Reshaping a helical minibinder against a restriction enzyme domain

The target is a type I restriction enzyme R protein N-terminal domain-containing protein from the Bacteroidota/Chlorobiota group: MSKYDNEIEMYPDVVKWLQADLEQKYGRTSKKIIVEDTHDSYLSNFIMSLGYEKFFPEFSTYQIQQDITGFIEYEDKVDLVFVECKIGSLSLIHLSQLIGYSCIALPIQAYLLSPKGMGTTLNKLLMTYNRKDILEFRAGKRISVVKWDASKQDIDFNMSVV

The starting binder, a 70-residue minibinder, is: NEEEEARKEQIEQLREIRSQMKGILRELKRILSSKDSGSSEEERREAEKLISEIKEFIEELAEFIEELEQ

Here is the predicted structure of the unmutated complex.
């Protein structure tokens, strides 16, 4: 039984989850954590509206429209977290878009997320052929390809590549 | 400068991923054309679908690289 009819219905739940997750991981060391539904405009607009321009000198060149963005503010930097949500099974095209965005803006975490998890072709590539190396968008950081458990409001790590 | 070096690294990372995917594409095509494969029609269709998706992935990365180089 699907909880969501479309991707937009997912965003409030995923925003709430990500806010809590980042507070747990970074709340003790950061100045402020903001998680927003950023799906309806370019990331650069949200960077400007939050007053974070000085932390992203190239921000005006970003052609990025991310579903959900986390901002972890420190004294001297702001770290980004990306979440791309899909209602259907995750595909290579979904992955390629998030890889592109992540190589440009260099978030510290990036999630490709769906309640249905990986589609068969993506699963075959990452699991059967063991090509998780294609997920690395910066040194030591990989895209997390995750199944969203709507009933638990959390990631199903057993059905995910993290 | 540091910004120019960061852009070069971004482009190189995208090129590396694209190169890895081109290698996978070549290997899948070689396997699919093998007369001794013995694979089922279902396995063949799954491989063809994956090949098609890898081609699209490679094209998408090429577009990102072009944007960064401009």

The site is mostly helical. On the target, Leu92 to Ile104 form its middle, with Thr121, Lys124, Leu125, Tyr129 and Arg131 toward one end and Glu58 at the other. The binder lays two helices across it. Every structure and every effect on binding here is computed, and none is measured. We compare each variant with the template, the best design so far.

We begin with L61T. Leu61, on the binder's second helix, only grazes the target's Ser96 and Ile99. Taken alone, this variant is predicted to bind less tightly than the template. It has no reliable placement on the target. Threonine is polar and a poorer helix former, so it may weaken the helix.

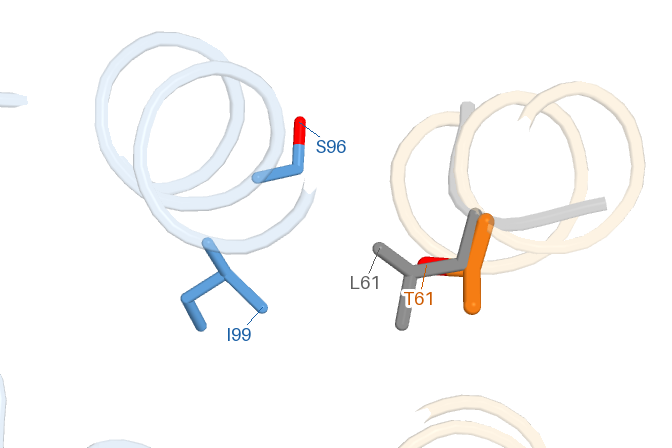
L61T near the target's Ser96 and Ile99, with the old side chain gray, the new one orange and target residues blue. Dashes in these pictures mark polar contacts in a single prediction; the description keeps to bonds found in a majority of the models.

Next is F57L. The binder's Phe57 nestles among the target's Leu92, Leu95, Ser96 and Ile99. With F57L in place, the binder is predicted to underperform the template. Its position becomes uncertain, perhaps because leucine cannot fill the space the ring occupies.

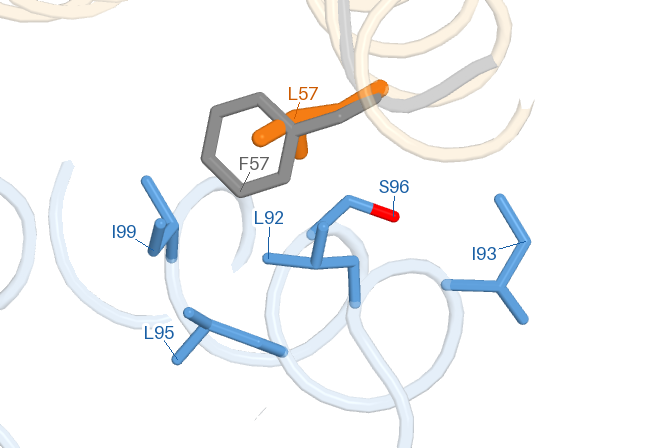
F57L with the target's Leu92, Leu95, Ser96 and Ile99.

On the first helix, we turn to Q13L. Gln13 lies against the target's Cys103 and Phe137 and hydrogen bonds to the backbone of Glu136. The modelled complex is likely looser than the template's. No clear arrangement emerges, but leucine has no amide to offer that backbone, which may be the cost.

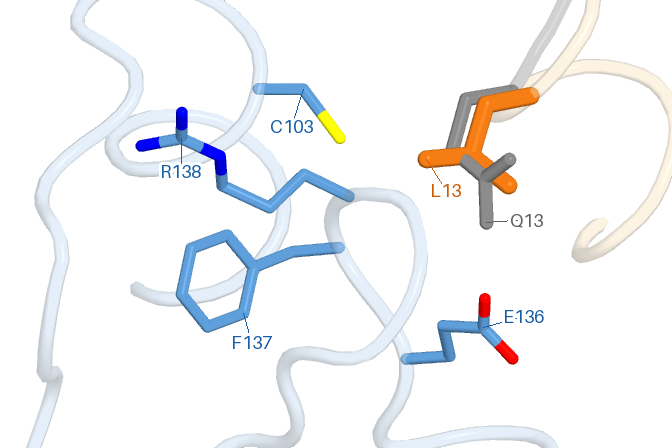
Q13L with the target's Cys103, Glu136 and Phe137.

L14W changes the neighboring Leu14, which rests on the target's Cys103. This binder is expected to bind less avidly than the template. The model cannot place it with confidence; plausibly, tryptophan is too bulky here.

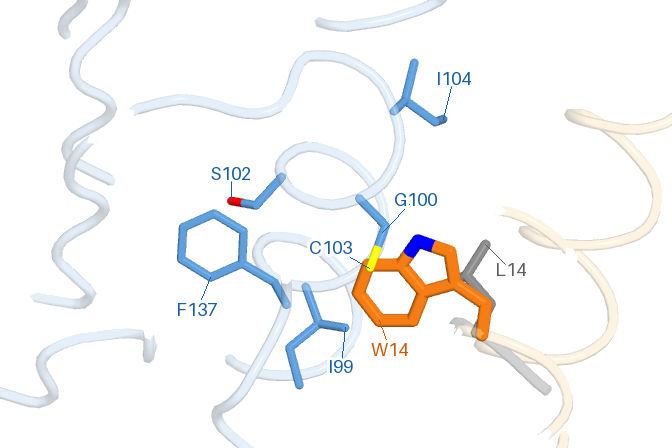
L14W, overlaid on the template's pose, near the target's Cys103, Ile104 and Phe137.

Now consider Q10W. The binder's Gln10 touches the target's Ile104 and hydrogen bonds to its backbone. Predicted binding worsens, and the pose is unresolved. A rigid indole probably cannot reproduce the hydrogen bond of a flexible amide.

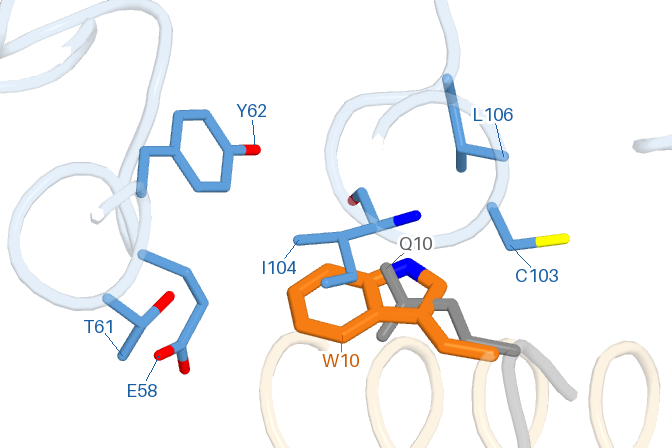
Q10W with the target's Thr61, Cys103 and Ile104.

E3H+L50V+E53R+L61Y alters both helices. Glu3 sits near the target's like-charged Glu58, and Leu50 meets Thr121 and Tyr129. Glu53 touches Leu92 and hydrogen bonds to Thr121, while Leu61 skims Ser96 and Ile99. This variant is predicted to bind far less tightly than the template. Without a dependable pose we cannot assign blame, though reversing the charge at 53 is one suspect.

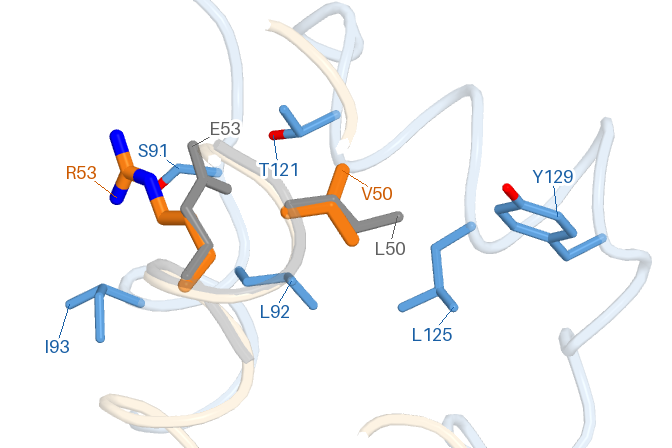
L50V and E53R, overlaid on the template's pose, with the target's Leu92, Thr121 and Tyr129.

E3R+I24V+L50T+E53Q revisits Glu3, Leu50 and Glu53, and adds Ile24, which leans on the target's Leu125 and Arg131. The binder is expected to underperform the template. Its placement is unclear. Smaller side chains at 24 and 50 may leave gaps, but the effects cannot be separated.

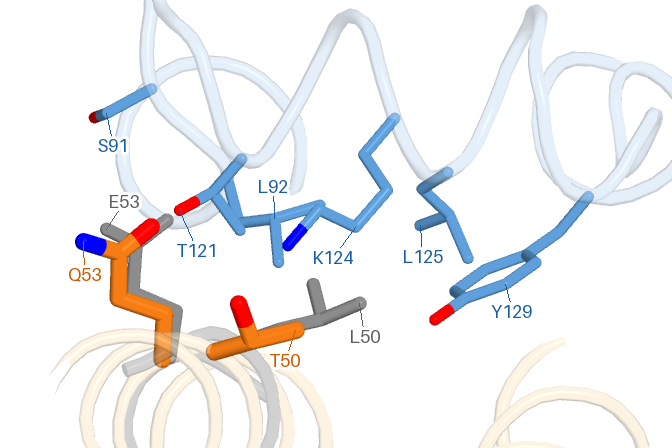
E53Q and L50T with the target's Leu92, Thr121 and Tyr129.

E53V changes only Glu53, the partner of the target's Leu92 and Thr121. The complex is computed to be much looser than the template's, and has no settled geometry. Valine cannot hydrogen bond to Thr121, which suggests that glutamate's reach and polar tip matter.

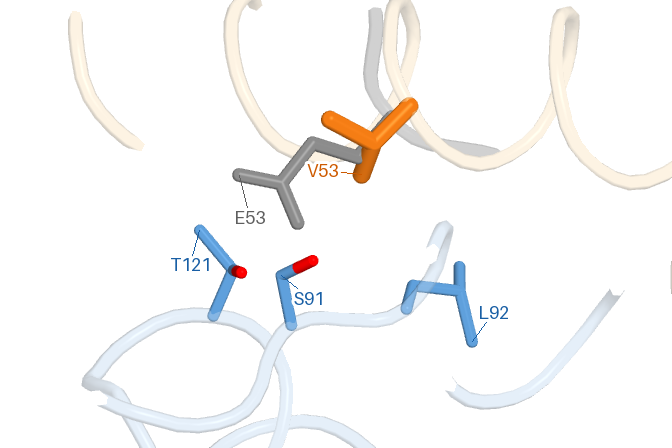
E53V with the target's Ser91, Leu92 and Thr121.

With I24E, we return to Ile24, beside the target's Leu125 and Arg131. This binder is expected to bind far more avidly than the template. Glu24 keeps both contacts and adds a salt bridge to Arg131, while the binder's Ile54 now reaches Leu92. Glutamate probably suits this spot because its stem can pack while its tip pairs with arginine. This variant becomes the template.

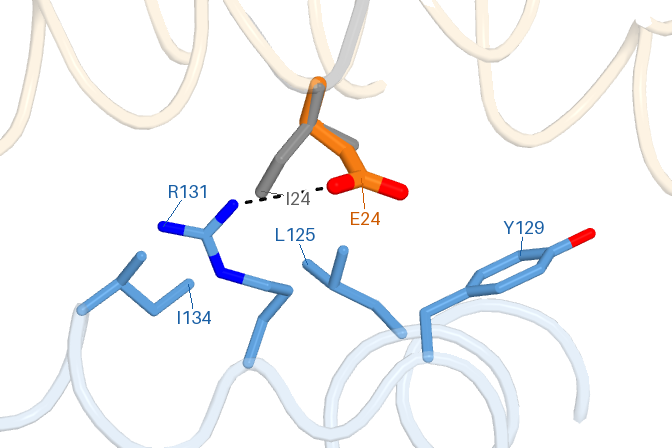
I24E with the target's Leu125, Tyr129 and Arg131.

Now take Q13N+L14N+F57Y+L61N. Gln13 and Leu14 meet the target's Cys103, Phe57 sits in the patch around Leu95, and Leu61 lies at its edge. Predicted binding worsens sharply, with no trustworthy pose. Adding several polar groups against a largely nonpolar surface may be the trouble.

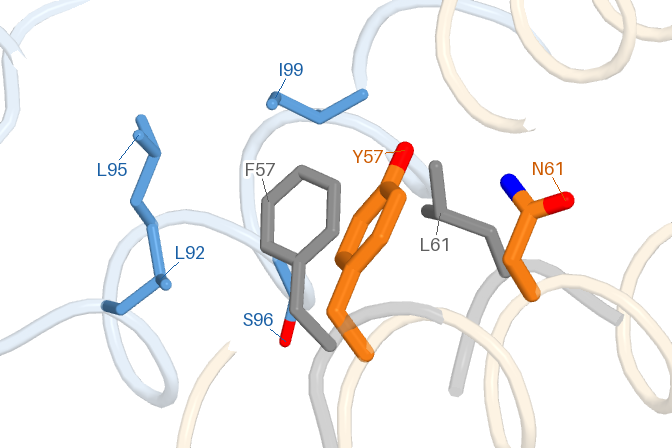
F57Y and L61N, overlaid on the template's pose, with the target's Leu92, Leu95, Ser96 and Ile99.

In N1S+Q10Y+L28F+K49Q, the original Asn1 has no lasting contact, and Gln10 bonds to the target's backbone at Cys103 and Ile104. Leu28 touches Tyr129, and Lys49 touches Thr121. This variant is predicted to bind much less tightly than the template. The binder adopts a different pose, with Tyr10 against Gly100, Tyr101 and Ile104 and bonded to the backbone of Gln97. Phe28 still meets Tyr129, while Gln49 just brushes Lys124. Losing the Gln10 bonds may contribute, although nothing here isolates that.

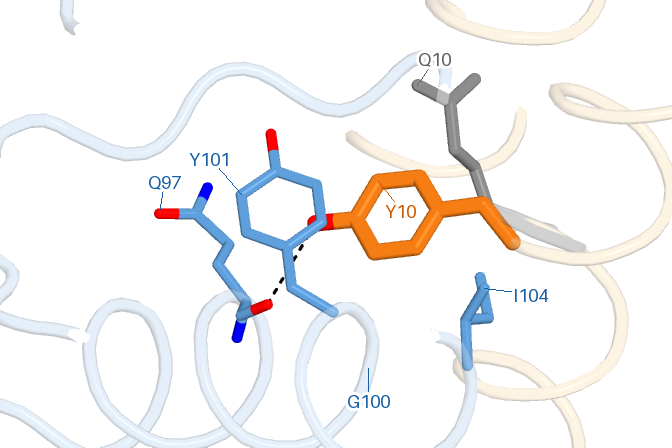
Q10Y, with the template overlaid on the new pose, near the target's Gln97, Gly100, Tyr101 and Ile104.

E24N+L50Y+E53M+F57W replaces Glu24, which pairs with the target's Arg131, and Leu50, which meets Thr121, Lys124 and Tyr129. It also replaces Glu53, bonded to Thr121 and the Leu92 backbone, and Phe57 in its nonpolar patch. The binder is predicted to fall far below the template. No firm placement is found; lost polar links and added bulk could both be responsible.

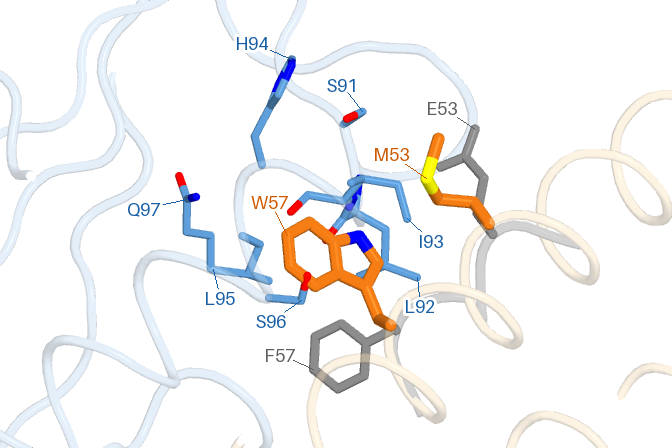
F57W and E53M, overlaid on the template's pose, with the target's Leu92, Leu95 and Ser96.

Next comes Q10M+L14N+E43Y+E67D. Gln10 and Leu14 engage the target around Cys103 and Ile104, Glu43 has no stable partner, and Glu67 hardly reaches Gln63. The modelled complex is likely far looser than the template's, and its arrangement is uncertain. I suspect positions 10 and 14, since each also suffers from a single mutation.

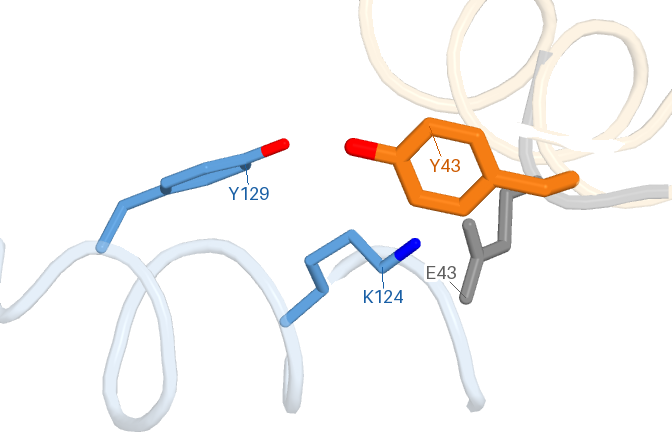
E43Y, overlaid on the template's pose, near the target's Lys124 and Tyr129.

E3Y+E24Q+K49Q+F64T changes Glu3 by the target's Glu58, Glu24 by Arg131, and Lys49 by Thr121. It also changes Phe64, which covers Gln97, Gly100, Tyr101 and Ile104. This binder is expected to bind less avidly than the template. Tyr3 meets Pro57 and Glu58, and Gln49 keeps Thr121. Gln24 adds Tyr129 but loses the salt bridge, Thr64 retains only Ile104, and the binder's Glu60 leaves Ser96. These losses may outweigh the additions.

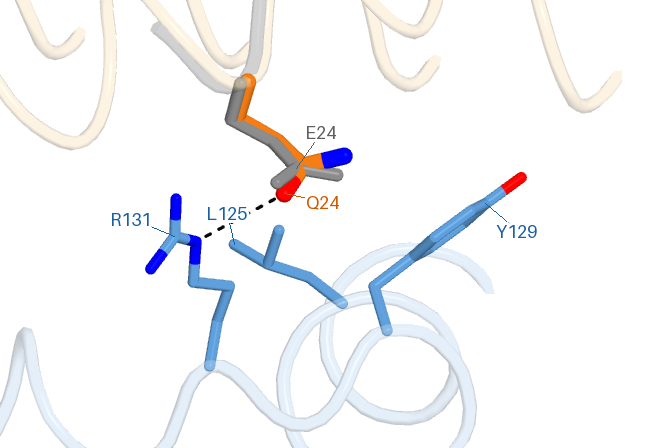
E24Q with the target's Leu125, Tyr129 and Arg131.

Consider Q13E, at the glutamine that hydrogen bonds to the backbone of the target's Glu136. Predicted binding worsens greatly, and the binder has no assured position. Glutamate is nearly the same shape, but it is charged and cannot donate a hydrogen bond. Together with Q13L, this suggests that the amide is what matters.

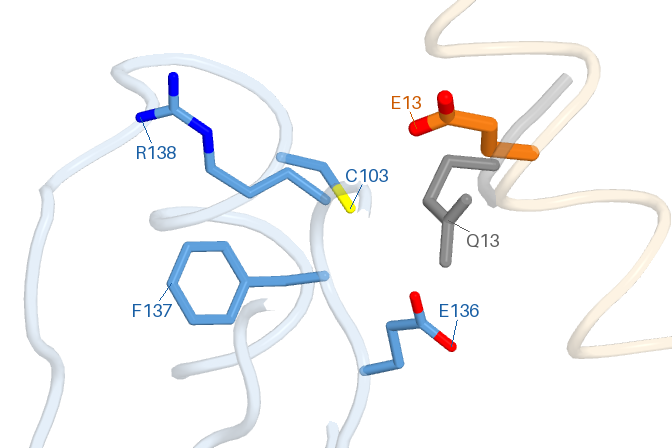
Q13E with the target's Cys103, Glu136 and Phe137.

E60V replaces the binder's Glu60, which rests against the target's Ser96. Taken alone, this variant is predicted to bind more tightly than the template. Val60 touches the same serine, so the contacts do not explain the gain. Perhaps an uncharged side chain is easier to bury there. We carry it forward as the template, alongside Glu24.

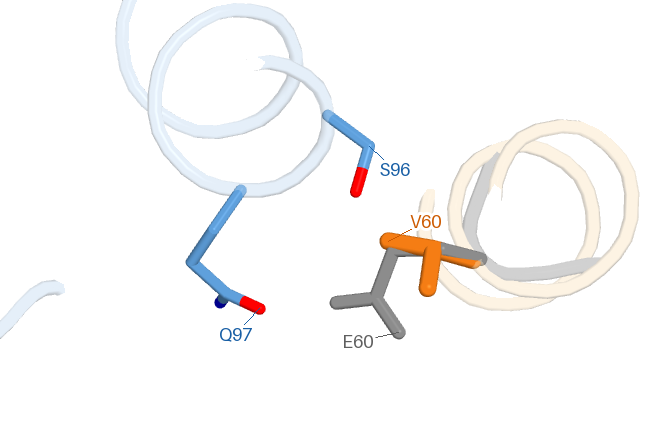
E60V with the target's Ser96 and Gln97.

E3Q+E53V+F57L+F64E alters Glu3 near the target's Glu58, Glu53 at Thr121, and the two phenylalanines lying along Leu92 to Ile104. The binder is expected to underperform the template badly, and cannot be placed reliably. E53V and F57L each hurt the starting design on their own, and a charge over Gly100 may add to the damage.

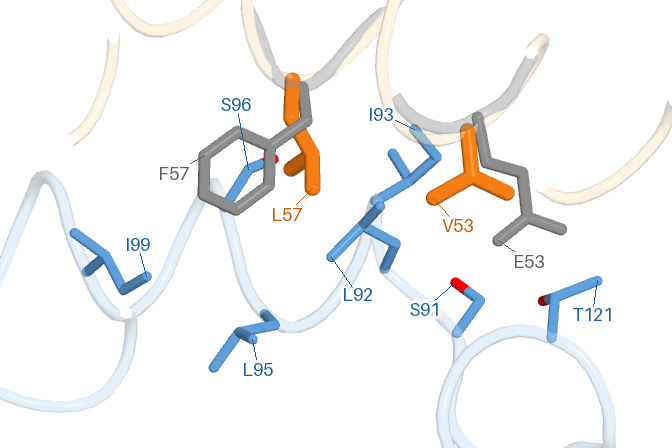
F57L and E53V, overlaid on the template's pose, with the target's Leu92, Leu95, Ile99 and Thr121.

In E3V+M21L+E46Y+E53D, the original Glu3 is near the target's Glu58, and Met21 spans Leu125 and Ile134. Glu46 skirts Lys124, and Glu53 bonds to Thr121 and the Leu92 backbone. The complex is computed to be much looser than the template's. Val3 touches Glu58, and Tyr46 meets Thr121 and Lys124. Leu21 loses Leu125, however, and Asp53 keeps the Thr121 bond but loses the backbone one. Shorter reach at 21 and 53 is a possible cause.

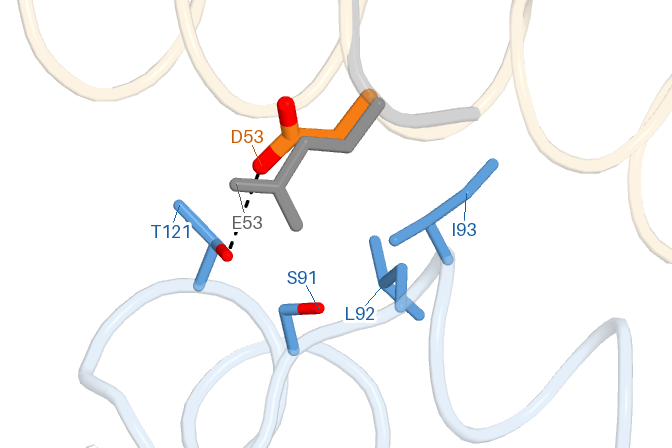
E53D with the target's Leu92, Ile93 and Thr121.

Now we take Q20N+E24I+L50I+L61M. Gln20 hydrogen bonds to the target's Arg131, and Glu24 forms its salt bridge there. Leu50 meets Thr121, Lys124 and Tyr129, while Leu61 lightly touches Ser96, Ile99 and Gly100. This binder is expected to bind more avidly than the template. Asn20 bonds to Asp133, Ile24 touches Arg131 without a salt bridge, Ile50 keeps Thr121 and Lys124, and Met61 settles against Ser96 and Ile99.

Along the first helix, Glu2 now meets the target's Pro57, and Glu3 trades its closeness to Glu58 for Ser60 and Thr61. Arg7 loses its salt bridge to Glu58, and Gln13 its bond to Glu136. Closer packing and less repulsion may explain the gain, but no single mutation can claim it. This variant becomes the template.

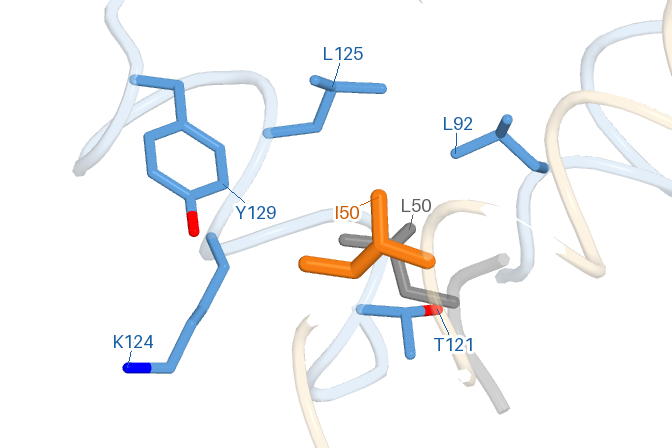
L50I with the target's Thr121, Lys124, Leu125 and Tyr129.

That design is the best overall, and is predicted to bind far better than the start, with a confidently modelled interface. It carries Q20N+L50I+E60V+L61M, with position 24 back to isoleucine.

The final sequence is: NEEEEARKEQIEQLREIRSNMKGILRELKRILSSKDSGSSEEERREAEKIISEIKEFIEVMAEFIEELEQ

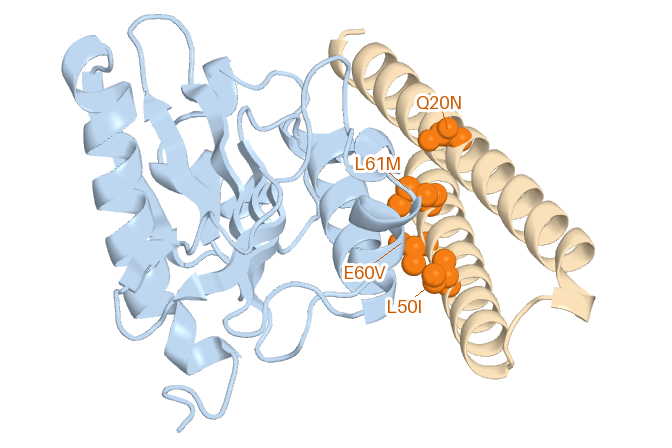
The final complex, with the target pale blue, the binder pale orange and side chains that differ from the start as orange spheres.

So what does this target want from a binder? The predictions favor a nonpolar face along the target's Leu92 to Ile104. On the binder, that means phenylalanine at 57, leucine at 14 and valine at 60, and, on less direct evidence, phenylalanine at 64 and methionine at 61.

They also favor well-placed polar groups around that face: glutamines at 10 and 13 to meet the target's backbone, and a full-length glutamate at 53 for Thr121. At 24, glutamate pairing with Arg131 helps in one setting, but the best design does without it.

The predictions argue against tryptophan at 10 or 14, a smaller side chain at 57, threonine at 61, and giving up the amide at 13 or the glutamate at 53.